# Side-chain replacements in a minibinder against a DUF1820 protein

A tryptophan sits in a loop of the target, a DUF1820 domain-containing protein from Gammaproteobacteria. The site around it includes aromatic residues on strands and a proline-rich tail, and the binder facing it is a helical minibinder of 89 residues. All structures and binding effects here are model predictions, so experiments might show something different.

Target sequence: MSVMAVEEPIYRVVFVNQDKVYELYVRHVYQSDLWGFLELEGFVFGSRTELLVDPSEEKLRQQFGEVKRTYVPMHAVIRIDEVRQSGVAKISEAKGTITPFPVMPPKKST

Starting binder: NKFVKRLEKLLGGDAELAKRVYDTAEEYFDYFWDEGKDKLSEENRDKAYFEAFTIAFNNGETLDADIIKELKKILRDMLAAFIKEKKAQ

At the start, the binder's third helix lies against target W35 and F37, and the loop after it runs along the target strand carrying Y71. Every replacement is made in the binder, and each variant is compared with the working design, the best one so far.

1. Would the Y28L variant outcompete the starting design for the target? No, it is predicted to lose. Binder Y28, in the second helix, only grazes M104 and P105 in the target's tail, yet with leucine there the complex cannot be placed reliably. An aromatic ring may matter more than those light contacts suggest, and Y28 stays.

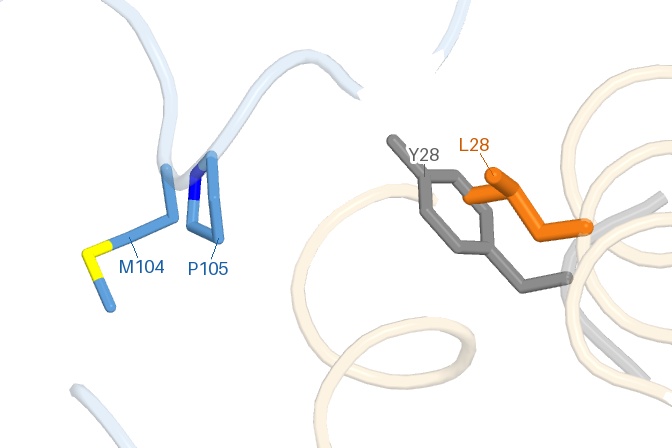
Y28L beside target M104 and P105, with the old side chain gray, the new one orange and target residues blue. Dashes in these pictures mark polar contacts in a single prediction; the text goes by what most predictions agree on, which may be fewer bonds.

2. Does D64T impair binding to the target? No, it improves predicted binding and enters the working design. The aspartate, in the binder's loop, skims target V67, R69, T70 and Y71, whereas threonine settles against V67, plausibly because its methyl group suits a nonpolar neighbor. Binder L63 also gains packing against target Y71.

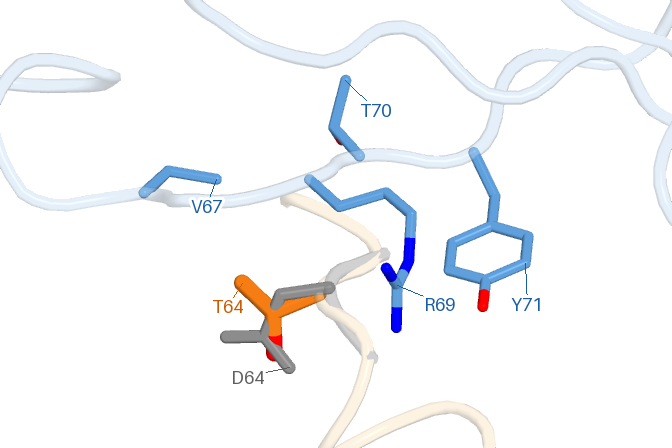
D64T with target V67, R69, T70 and Y71.

3. Does E51Y do anything to binding at all? Yes, it strengthens computed binding and is kept. In the third helix, glutamate rests on target V103, while tyrosine covers P102 as well. A ring probably suits this hydrophobic stretch better than a charge does. Elsewhere, binder N59 and A65 gain backbone hydrogen bonds to target Q18 and R69, although binder F50 and L63 lose some packing.

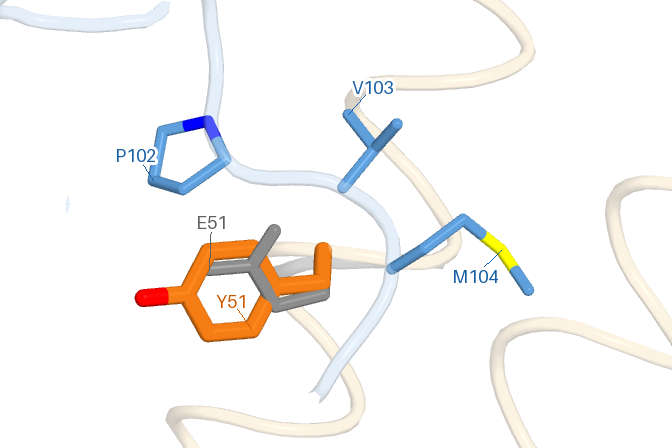
E51Y with target P102, V103 and M104.

4. Is the combination of I55M, G60H and A65V a gain in predicted affinity? No, it is a large loss, and the variant is dropped. Methionine gives up the isoleucine's contact with target V103, the loop histidine brushes target N17 and Q18 as lightly as glycine does, and valine leans on target R69 and Y71 but lacks alanine's backbone hydrogen bond to R69. The loop may need glycine's flexibility, but no single replacement can be blamed.

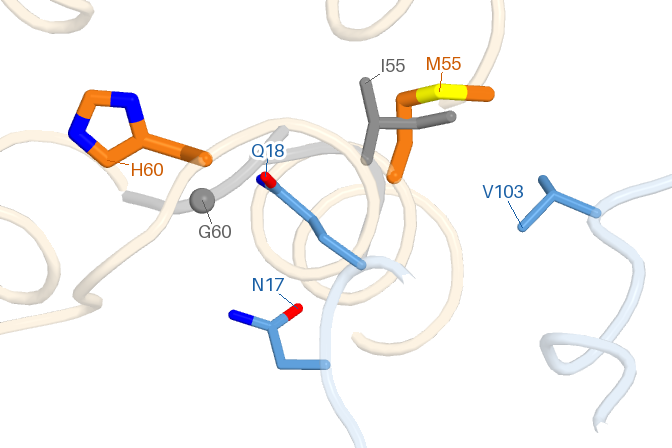
G60H and I55M with target N17, Q18 and V103.

5. Would the L63V variant outcompete the working design? No, it is predicted to lose by a wide margin. Binder L63 lies against target F37 while its backbone hydrogen-bonds to target T70 and Y71. Valine yields no trustworthy arrangement of the complex. Being shorter and branched near the backbone, it may fail to reach F37, and leucine stays.

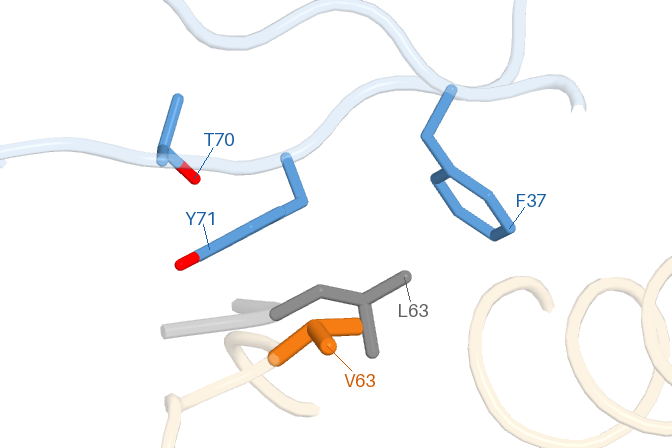
L63V with target F37, T70 and Y71.

6. Do Y28F, Y51W and T54I together impair binding? Yes, modelled binding is severely impaired, and none is kept. Phenylalanine holds target M104 but loses P105, tryptophan trades target V103 for F101 and M104, and isoleucine presses on target P73, H75 and F101 where threonine makes only glancing contacts. Backbone hydrogen bonds to target Q18 and R69 disappear, so the combined bulk may shift the binder.

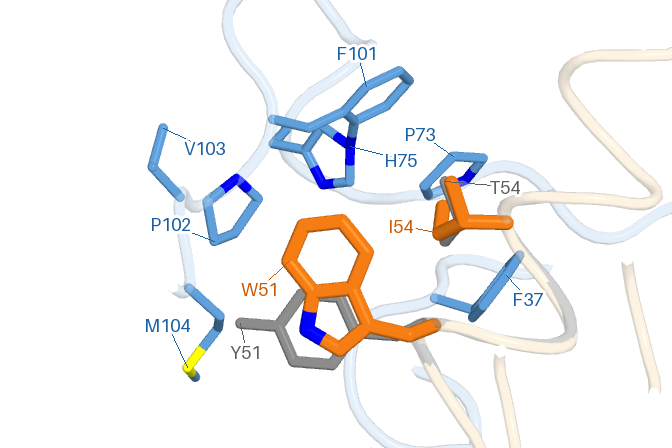
T54I and Y51W with target F37, P73, H75 and F101 through M104.

7. Do Y28W, D46Y and F50M do anything to binding at all? Yes, they weaken it in the prediction and are set aside. Tryptophan adds packing and a hydrogen bond at target V103. However, position 46 leaves target W35 for L34, and methionine loses target G36 and H75 while gaining F101. Backbone bonds to target Q18 and R69 also go. A poorer fit around W35 is one possible cause.

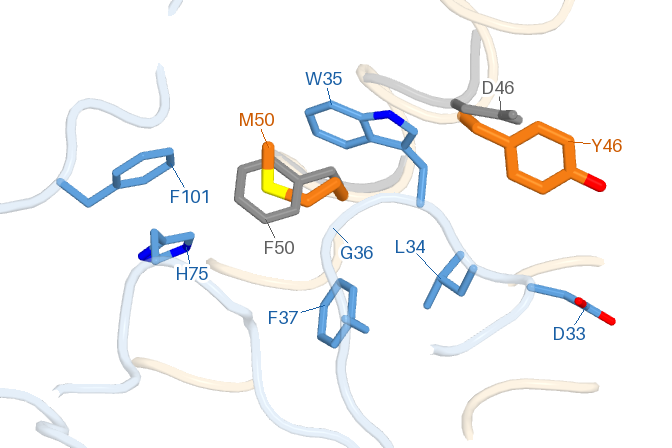
F50M and D46Y with target L34, W35, G36, F37, H75 and F101.

8. Is the combination of I55M, A65E and I68V a gain in predicted affinity? Yes, it is, and all three are carried forward. In the fourth helix, glutamate forms a salt bridge with target R69 in place of alanine's backbone bond, and valine keeps target Y71 while releasing L34. Methionine stays on target V103, and binder F50 and Y51 gain target F101. The charge pair is an appealing explanation, though it is not tested alone.

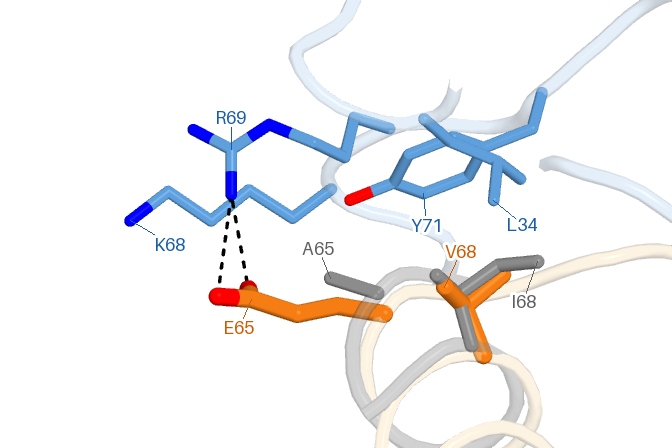
A65E and I68V with target L34, K68, R69 and Y71.

9. Would the Y28F variant outcompete the working design? Plausibly not; the predictions are evenly matched, so tyrosine stays. Phenylalanine cannot make the hydroxyl's hydrogen bonds to the backbone of target V103 and M104, but it still lies against both residues and P105. Together with Y28L, this suggests that the ring matters more than the hydroxyl.

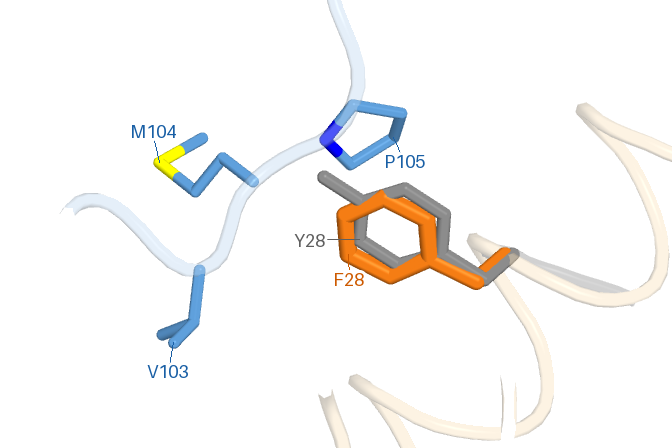
Y28F with target V103, M104 and P105.

10. Does M55E impair binding? No, predicted binding is left intact, and without a gain methionine remains. Glutamate only skims target V103, which methionine packs against, so this contact seems dispensable.

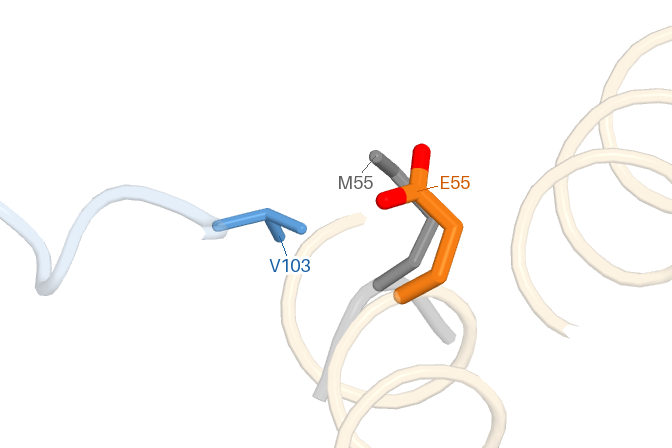
M55E with target V103.

11. Does N59F do anything to binding at all? Not really; it is computed to be neutral and is not adopted. At the end of the third helix, either side chain scarcely reaches target Q18. Nearby binder backbone gains hydrogen bonds to Q18 while bonds to target N17 and F101 are lost, changes that may offset each other.

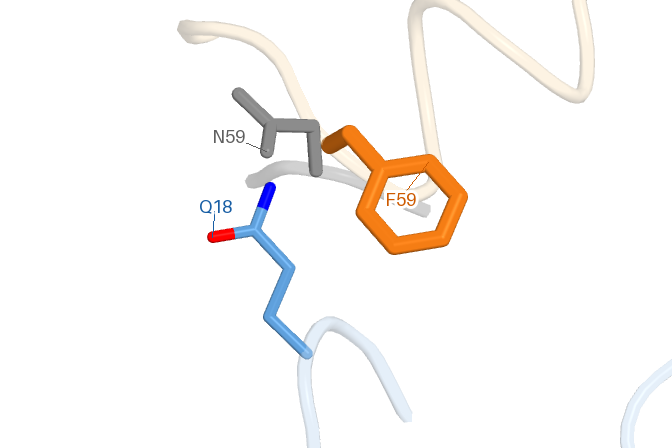
N59F with target Q18.

12. Is F32A expected to be a gain-of-affinity replacement? No, predicted affinity is about unchanged, and the working design stands. Binder F32, in the second helix, just brushes target K108, and alanine has no lasting contact. This ring apparently adds little to the interface.

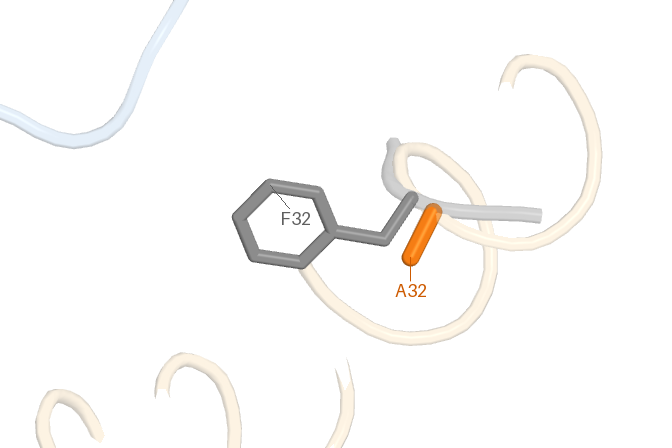
F32A, with no target residue close enough to be drawn.

13. Would the K47V variant outcompete the working design? Probably not; they are modelled as about equal, and lysine stays. Both side chains rest on target W35 from the third helix, which suggests that lysine contributes through its hydrocarbon stem more than its charge.

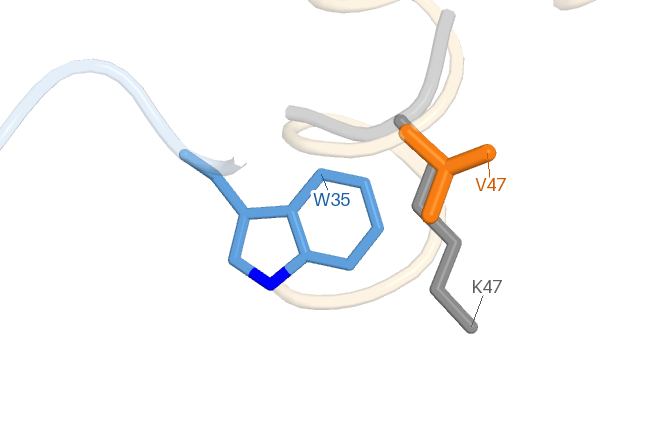
K47V with target W35.

14. Does F32D impair binding? Yes, predicted binding suffers greatly, and the variant is dropped. Like alanine, aspartate loses the faint contact with target K108, so that loss does not explain the result. Aspartate may instead unsettle an already acidic binder helix. Farther away, binder Y51 and T62 lose their packing on target F101 and F64.

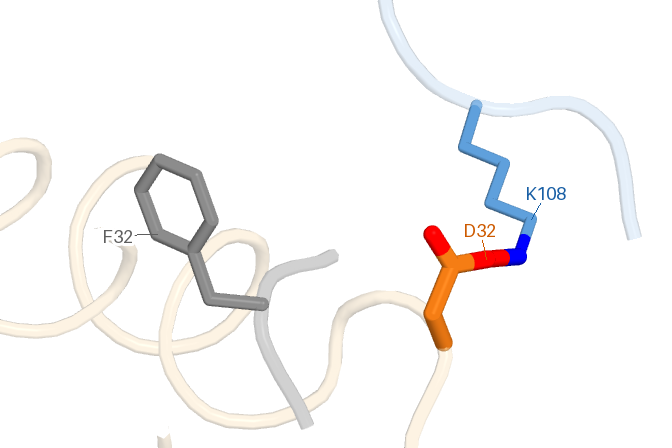
F32D near target K108, with the old binder laid onto the new pose.

15. Do D30W, F50L and Y51L do anything to binding at all? Yes, they sharply weaken computed binding and are discarded. Tryptophan packs against target K108 in place of a backbone hydrogen bond. Binder L50 keeps target W35, G36 and F37 but loses H75 and F101, while binder L51 keeps F101 but loses V103. Leucines probably cover less of this surface than rings do, though D30W may share the blame.

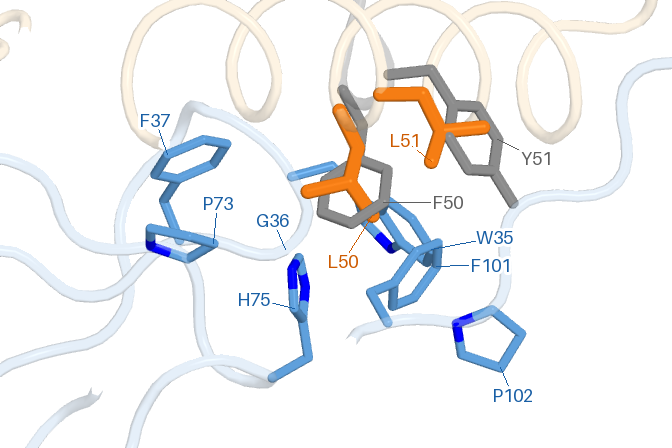
F50L and Y51L with target W35, G36, F37, P73, H75, F101 and P102.

16. Is L63E expected to be a gain-of-affinity replacement? No, predicted affinity falls steeply, and leucine is retained. Leucine nestles against target F37 and Y71, while the glutamate variant has no dependable placement. Burying a charge between those rings is probably costly and may disrupt the backbone pairing too.

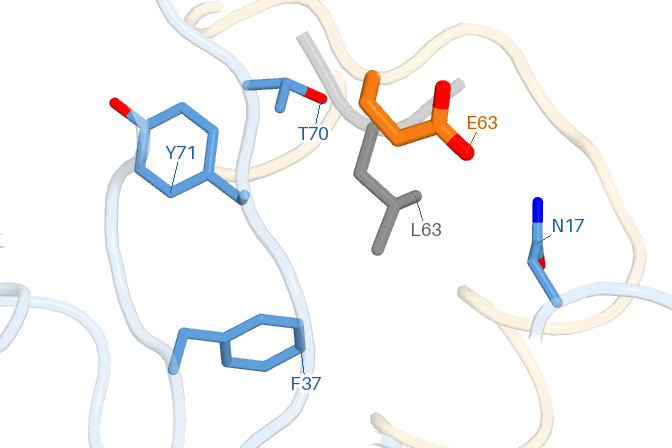
L63E with target N17, F37, T70 and Y71.

The best design overall carries E51Y, I55M, D64T, A65E and I68V. It is predicted to bind far better than the start, and its interface is modelled with confidence.

Final binder: NKFVKRLEKLLGGDAELAKRVYDTAEEYFDYFWDEGKDKLSEENRDKAYFYAFTMAFNNGETLTEDIVKELKKILRDMLAAFIKEKKAQ

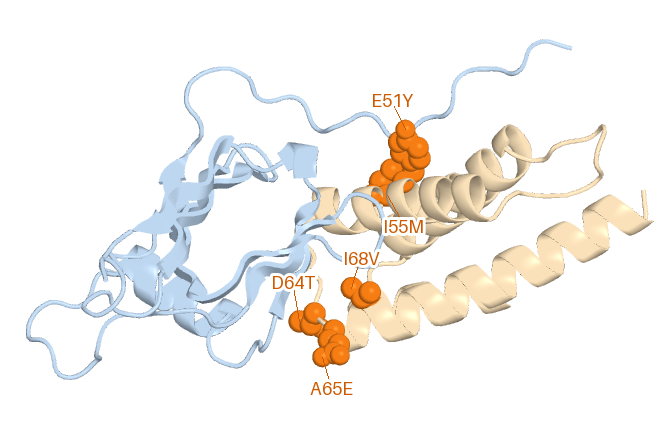
The final complex, with the target pale blue, the binder pale orange and side chains that differ from the start as orange spheres.

Along the target's strand, the predictions favor leucine at binder position 63, where it meets target F37 and Y71 and pairs its backbone with the strand. Threonine at 64 suits target V67. Glutamate at 65 complements target R69, although its support comes only from a combined variant.

Across the tryptophan loop and the proline-rich tail, the predictions favor aromatic rings on the binder: tyrosine or phenylalanine at 28, tyrosine at 51 and, less certainly, phenylalanine at 50. Binder F57 also sits against target F15, V72 and P73, but no alternative is tested. Positions 47, 55 and 59 tolerate the single replacements tried.

The changes to avoid in the binder are valine or glutamate at 63, leucine at 28 and aspartate at 32. Combinations that remove the ring at 50, enlarge both 51 and 54, or replace the glycine at 60 also fare poorly in the predictions, even when they create new contacts.